# Substitutions in a nanobody against a polyketide cyclase

A phenylalanine sits beside a tyrosine in a loop of this polyketide cyclase, offering an aromatic patch next to a helix rich in charged residues. Our binder is a 116-residue nanobody modelled against that surface. All the structures and binding effects here are computed, and none has been measured.

Target sequence: MTKKEIARDFLKLAANGHSHEAFRLHAGENFKHHNAYFKGDAETLMLAMEESTRKNPNKTLTIHHILEDKDLVAVHSHLKQTPSDIGFAVVHILRFEVDKIVEFWDLGQSIPTEMINENGMF

Starting nanobody: QLQLVESGGGLVQAGGSMRLSCAASGSSDDIYMGWHRQAPGKQRELVAAIIRDYPSYDDSVKGRFTISRDNTKNTVYLQMNSLKVEDTAVYYCARVVLSGGYRIYWGQGTQVTVSS

Backbone model:
Amino acid sequence: MTKKEIARDFLKLAANGHSHEAFRLHAGENFKHHNAYFKGDAETLMLAMEESTRKNPNKTLTIHHILEDKDLVAVHSHLKQTPSDIGFAVVHILRFEVDKIVEFWDLGQSIPTEMINENGMF
Amino acid sequence: QLQLVESGGGLVQAGGSMRLSCAASGSSDDIYMGWHRQAPGKQRELVAAIIRDYPSYDDSVKGRFTISRDNTKNTVYLQMNSLKVEDTAVYYCARVVLSGGYRIYWGQGTQVTVSS
């Protein structure tokens, strides 16, 4: 699998409630993350992602762009907690060592219901 | 709006024990419940956390501290045993709630002072 394919698979598995499988398949040793809300280790993030999907089982993640530069992949997505949710514009950045994810960022912006920018967020 | 109130802090001799409590008023829609501490001149640091039924601990407190919760009282506890002078800090409870996005709520803090 390419780094882009791995990033897509990881994020889709996590969004679909299969976070333990996502980490088992694709997370490398010494995985660290930069989500401001949780301890920076793999297990804590995996458990938080599972609990998030348990609370919102119809969550969807729609990937709009995947960009790769060397060992980094950036994924621009529309995250909805429910199908009727306006949702979030999110960017995930994944750093690879070979074919394993070893570092992970997530950044999000709420989508306003009334938006000045006529181009939207996607 | 979630409000968190810590209690149970104070002065204790080294080797002693103390239990901290953190009660929440409002929603209990938490992903993460935890205890953090801040010693003078230091950054606030994680002590213990619980997600669902899975506790985790900073290495400096493993075997000495225990996090637990009582969902009927919407309360999380930190049992601190074998206290050391270096455990002296203000202890804050925290909760992370998923409400559209993540949001963190902090308690006001409770002082724990361990004397030699």

Numbering runs sequentially along each chain, with no antibody scheme. The target's aromatic pair is Y37 and F38, and the helical part of the site runs from E43 to K55. Each mutant is made from the parent, meaning the best design so far.

Mutant 1. I31K/L98H replaces a CDR1 isoleucine lying against target F38, A48, E51 and K55, and a CDR3 leucine touching target S52. Swapped into the parent, the pair is predicted to impair binding. K31 keeps only target E51, while H98 makes a backbone hydrogen bond with target K55. Lost nonpolar packing may outweigh the new polar contacts, which include a bond from binder Y32 to the backbone of target K39.

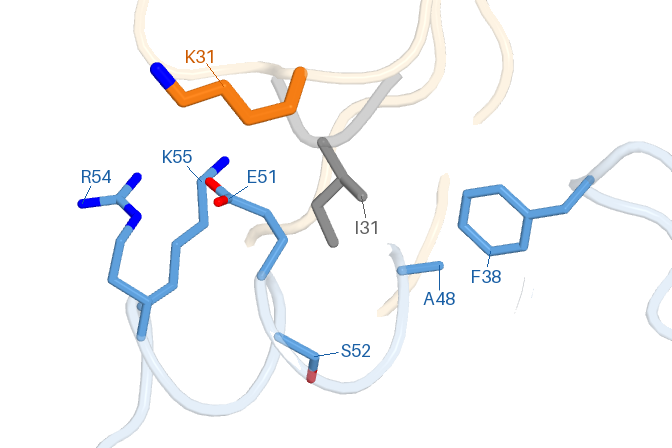
I31K near target F38, A48, E51 and K55, with the old side chain gray, the new one orange and target residues blue. The close-ups each come from a single predicted structure, whose polar contacts are dashed; only those that persist from model to model count as bonds in the text.

Mutant 2. I31Y/I51W/G101F puts aromatics in place of I31, of I51, which rests on target L47 and A48, and of G101, which grazes target F88. As a result, predicted affinity drops sharply. The nanobody has no reliable modelled position, perhaps because the larger side chains cannot all fit.

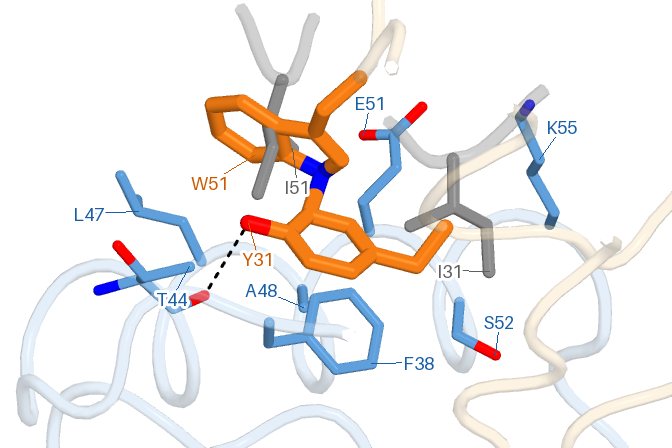
I31Y and I51W beside target F38, L47, A48 and E51.

Mutant 3. R52E/Y102M changes an arginine that touches target E51 near the like-charged target R54, and a tyrosine lying on target Y37 and F38. Adding these substitutions should make binding much weaker. No clear binding arrangement emerges. Any relief of charge repulsion may be outweighed by losing the ring or by placing an acid beside target E51.

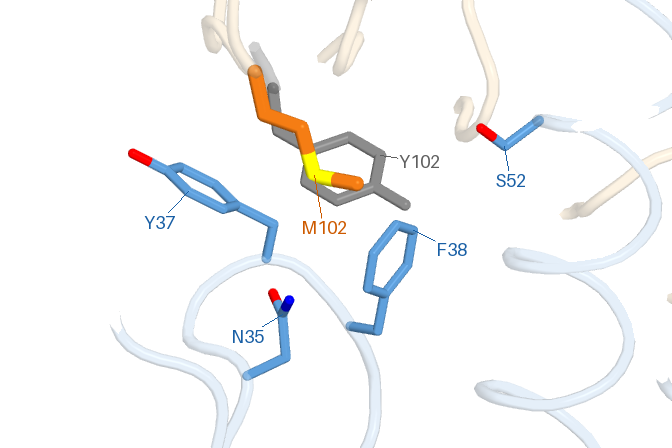
Y102M with target N35, Y37, F38 and S52.

Mutant 4. L98Y/I104L alters CDR3 residues that contact target S52 and Y37, respectively. If the binder takes on both, its engagement will likely be impaired. L104 still meets target Y37. Y98 leans on target Q81 and hydrogen bonds to it, while the backbone bond from binder G100 to that glutamine disappears. The new contact may be a poor trade for leucine's fit against the helix.

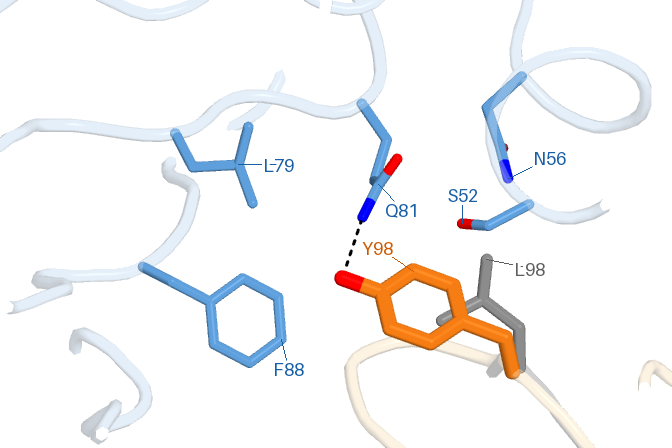
L98Y among target S52, N56, Q81 and F88.

Mutant 5. Y32G/R52S removes a ring from target F38 and shortens the arginine beside target E51. In the parent, this change leaves predicted binding about the same, and it is not kept. G32 makes no lasting contact, but the new serine hydrogen bonds to target E51 and binder I51 reaches target F38. G100 again loses its bond to target Q81. Gains and losses plausibly cancel.

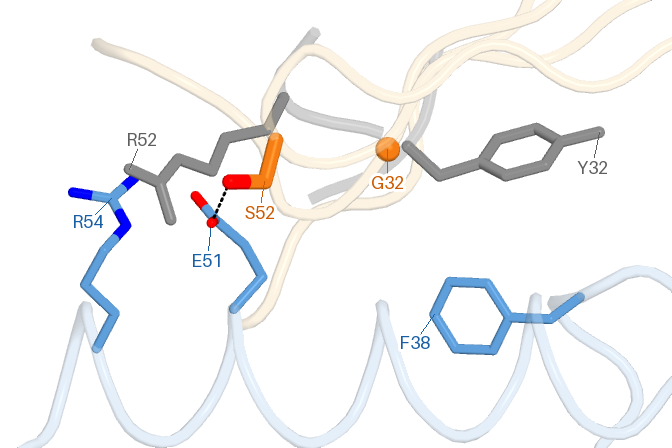
R52S and Y32G near target F38, E51 and R54.

Mutant 6. D30Y/L98I/Y102R changes an aspartate that skims target E51 and K55, the leucine on target S52, and the tyrosine on the aromatic pair. Computed affinity falls steeply as a result. There is no dependable pose to inspect, though a charged arginine seems a poor replacement for a ring on that patch.

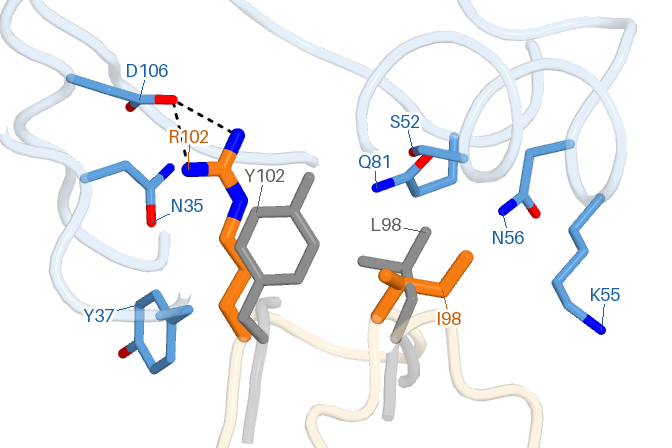
Y102R and L98I with target Y37, S52, K55 and Q81.

Mutant 7. P55T/R103Q/I104P replaces a proline with no stable target contact, an arginine that brushes target Y37, and an isoleucine resting on that same ring. Adding them should make binding tighter, and this mutant becomes the parent. P104 stays on target Y37, while T55 and Q103 make no steady contact. Elsewhere, binder D29 gains a backbone hydrogen bond with target K55, Y32 bonds to the backbone of target K39 and meets target T44, and I31 leaves target A48. The benefit may come indirectly from loops settling differently, and no single substitution can take the credit.

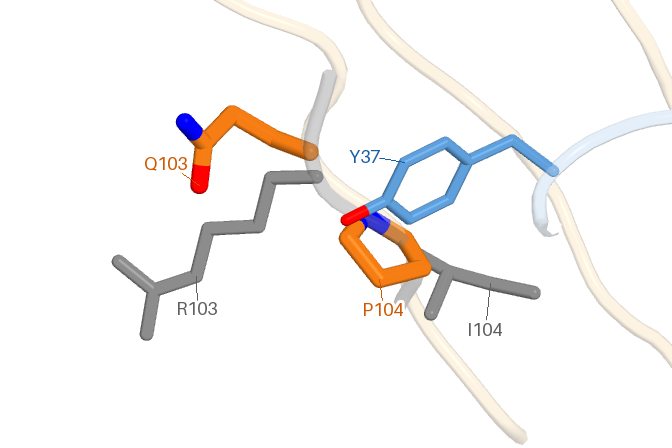
I104P and R103Q beside target Y37.

Mutant 8. I51V/Y54F/D58R falls within CDR2. In the new parent, I51 covers target T44, L47 and A48, Y54 hydrogen bonds to target D41 while lying on target E43, T44 and L47, and D58 has no consistent partner. With these substitutions, engagement will likely be badly impaired. The complex cannot be modelled with confidence. Trimming the isoleucine and removing the tyrosine hydroxyl could both matter, as could the charge reversal.

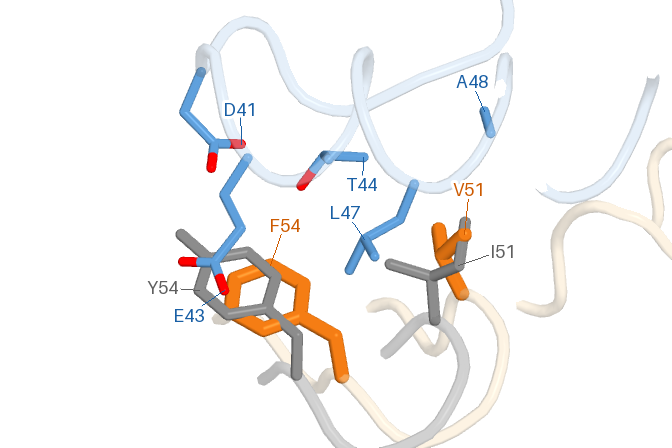
Y54F and I51V against target D41, T44, L47 and A48.

Mutant 9. D29Y/Y102I/P104W replaces the salt bridge partner of target K55, the tyrosine on the aromatic pair, and the proline on target Y37. Swapped into the parent, the set is predicted to impair binding severely. The binder's placement is uncertain, leaving the lost charge, the lost ring and tryptophan's bulk all as possible causes.

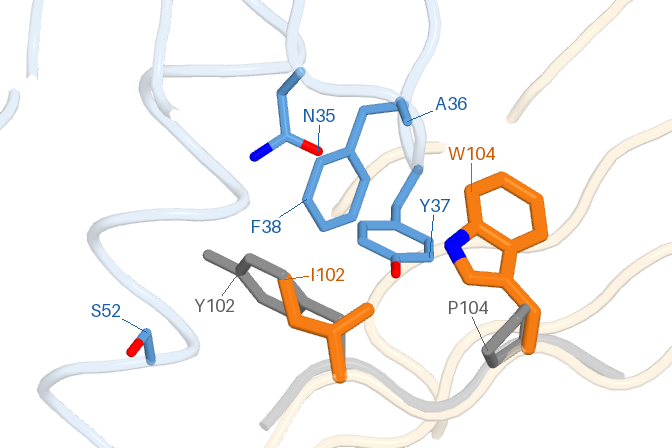
Y102I and P104W laid onto the parent's pose, near target Y37 and F38.

Mutant 10. Y32N/R52S changes a tyrosine now touching target F38, K39 and T44, and an arginine now forming salt bridges with target E50 and E51. As a result, expected affinity decreases greatly, and no convincing pose remains. The same serine is tolerated alongside Y32G in mutant 5, so either asparagine suits position 32 poorly or this parent depends more on these side chains.

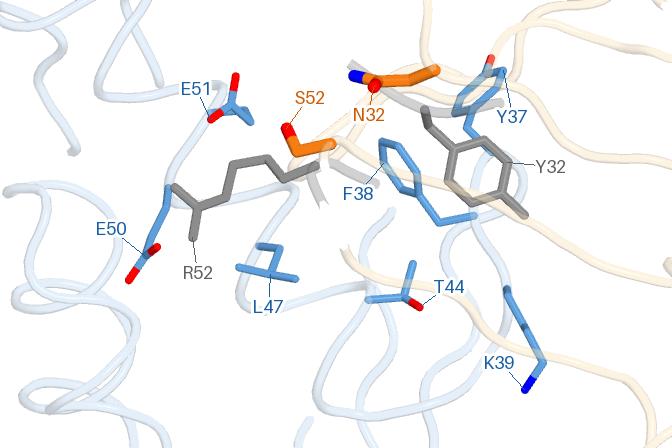
R52S and Y32N overlaid on the parent's pose, with target F38, K39, E50 and E51.

Mutant 11. L98T/G101I swaps the leucine, now against target S52 and K55, and the glycine at the edge of target F88. Adding the pair should make binding far weaker. The modelled contacts are too uncertain to read, but two beta-branched residues may restrict the shape of CDR3.

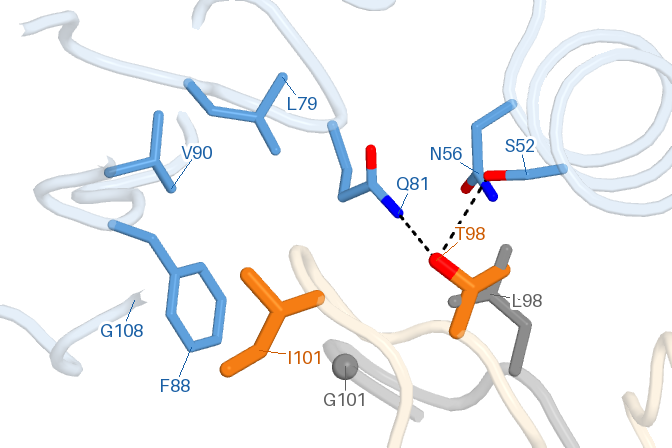
L98T and G101I near target S52, Q81 and F88.

Mutant 12. Y54W/Y57F changes the tyrosine bonded to target D41 and another that just reaches target K39. If the binder takes on both, engagement will likely suffer greatly. W54 keeps touching target E43 and L47 but hydrogen bonds to E43 in place of D41, and F57 has no steady partner. Binder Y32 loses its bond to target K39 and its contact with target T44, and D29 loses its backbone bond with target K55. The larger ring may shift the binder enough to disturb CDR1.

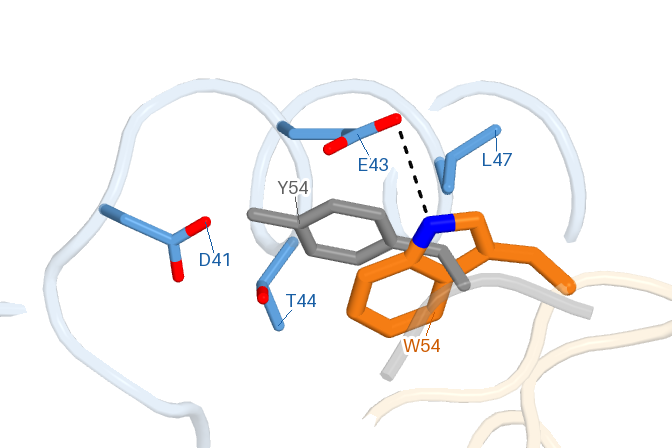
Y54W with target D41, E43, T44 and L47.

Mutant 13. G100E/P104A replaces the glycine whose backbone bonds to target Q81 and the proline on target Y37. Swapped into the parent, the pair boosts predicted binding, and both substitutions are carried forward. A104 still sits on target Y37, while E100 loses the hydrogen bond and only skims target Q81 and F88. These contacts do not explain the gain.

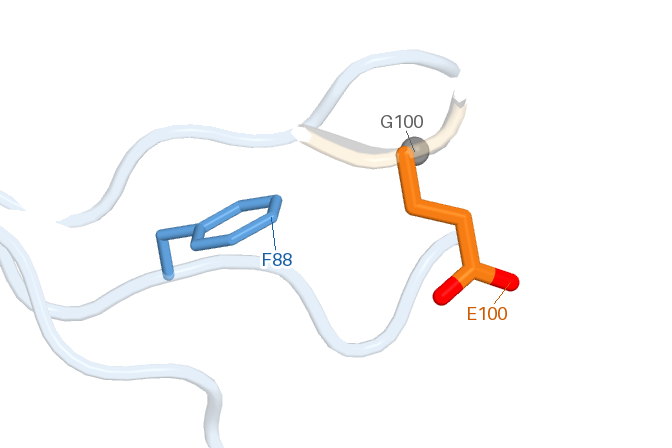
G100E beside target F88.

Mutant 14. Y32E/S56D/Y102F alters the tyrosine spanning target F38, K39 and T44, a serine against target K39, and the tyrosine on the aromatic pair. As a result, computed affinity decreases sharply, with no trustworthy pose. Acids near a lysine might look attractive, but they probably cannot replace the packing of binder Y32. The effect of the missing hydroxyl at 102 cannot be separated out.

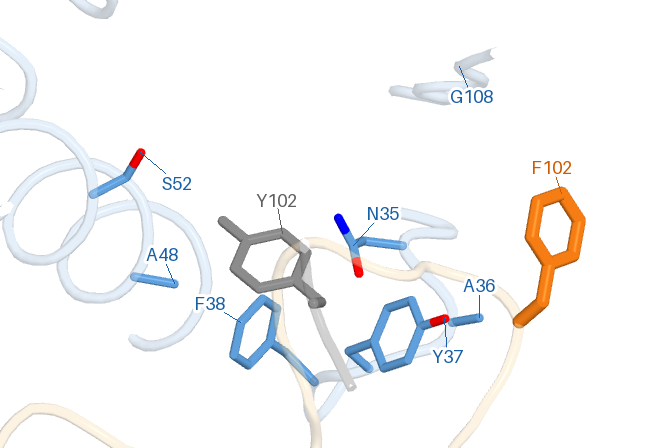
Y102F placed on the parent's pose, near target N35, Y37 and F38.

Mutant 15. I51E/G101A changes the isoleucine over target T44, L47 and A48, and the glycine near target F88. Adding them should weaken binding greatly. The binder finds no well-defined position. Burying a carboxylate on a largely nonpolar part of the helix is a likely cost, though losing the glycine may contribute.

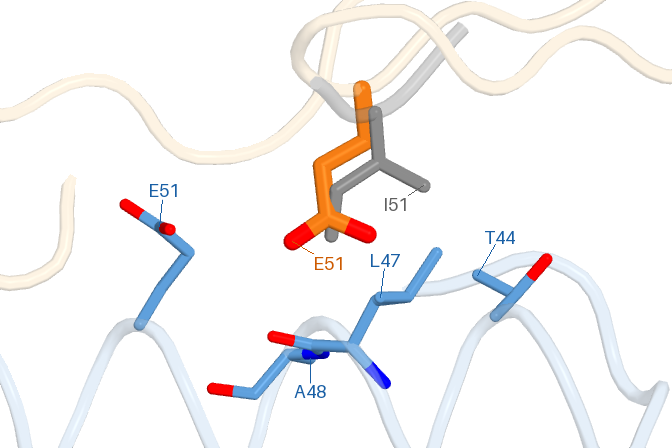
I51E laid onto the parent's pose, facing target T44, L47 and A48.

Mutant 16. I31Q/Y54L/Q103L replaces the isoleucine on target F38, E51 and K55, the tyrosine bonded to target D41, and a glutamine grazing target Y37. If the binder takes these on, engagement will likely be severely impaired. No reliable complex emerges. Glutamine at 31 may pack less well, and leucine at 54 cannot supply tyrosine's hydrogen bond.

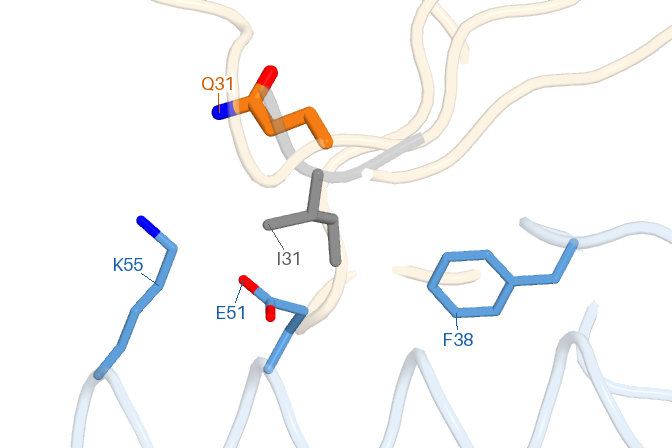
I31Q overlaid on the parent's pose, with target F38, E51 and K55.

Mutant 17. I51N/V96Y changes the isoleucine on the target helix and a valine tucked against target Y37 and F38. In the parent, this pair is predicted to damage binding heavily. The pose is unresolved, but asparagine may be too polar for its patch and tyrosine too large for valine's space.

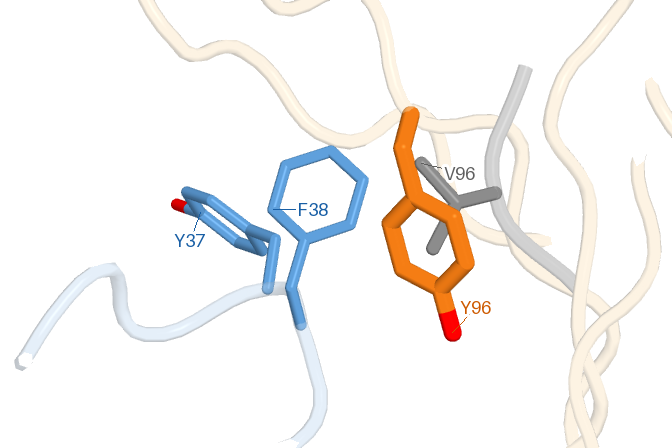
V96Y next to target Y37 and F38.

Mutant 18. Y54H/L98N/A104G alters the tyrosine at target D41, E43 and L47, the leucine on target S52 and K55, and the alanine on target Y37. As a result, predicted affinity falls a long way. H54 retains only target L47, N98 hydrogen bonds to target S52 and Q81, and G104 hardly reaches target Y37. Binder Y32 also lets go of target K39 and T44. The new polar contacts apparently fail to repay these losses.

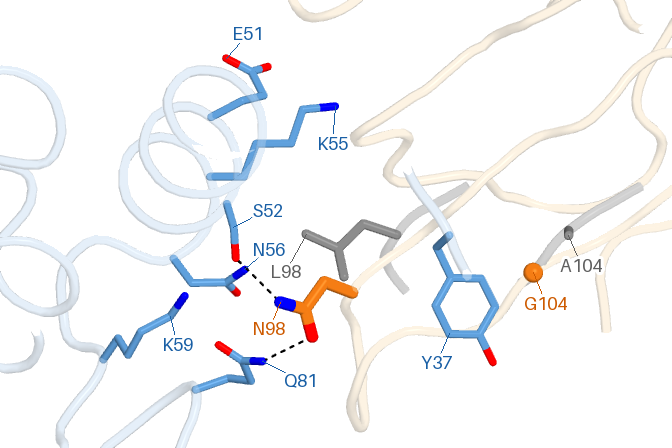
L98N and A104G with target Y37, S52, K55 and Q81.

The best design overall is mutant 13, which carries P55T/G100E/R103Q/I104A relative to the start. It is predicted to bind far better than the starting nanobody, with moderate confidence in the modelled interface.

Final sequence: QLQLVESGGGLVQAGGSMRLSCAASGSSDDIYMGWHRQAPGKQRELVAAIIRDYTSYDDSVKGRFTISRDNTKNTVYLQMNSLKVEDTAVYYCARVVLSEGYQAYWGQGTQVTVSS

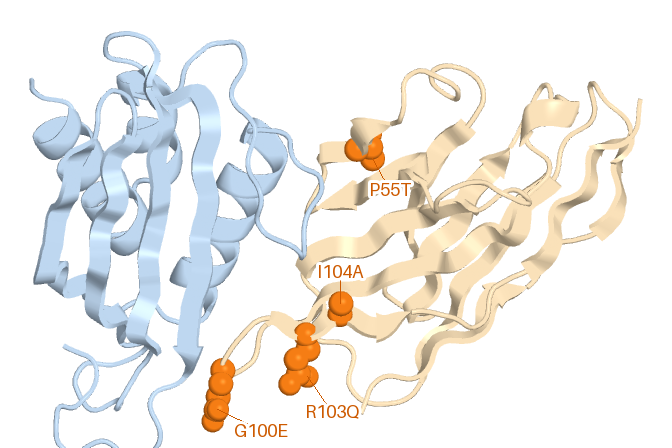
The whole final complex, with the target pale blue, the binder pale orange and side chains that differ from the start as orange spheres.

The predictions favor a binder that covers target Y37 and F38 with nonpolar and aromatic side chains: a compact valine at 96, tyrosines at 32 and 102, and alanine or proline at 104. Along the target helix, they favor keeping the aliphatic binder residues I31, I51 and L98. Polar contacts surround this packing, with binder D29 paired to target K55, R52 to target E50 and E51, Y54 to target D41, and Y32 to the backbone of target K39.

They disfavor mutants that put polar or bulky residues at the aliphatic positions, replace binder Y54 or Y102, or add a side chain at G101. Because every mutant combines substitutions, these preferences for individual positions remain inferences. The predicted gains come from leaving the central side chains in place while varying their surroundings, at binder positions 55, 100, 103 and 104.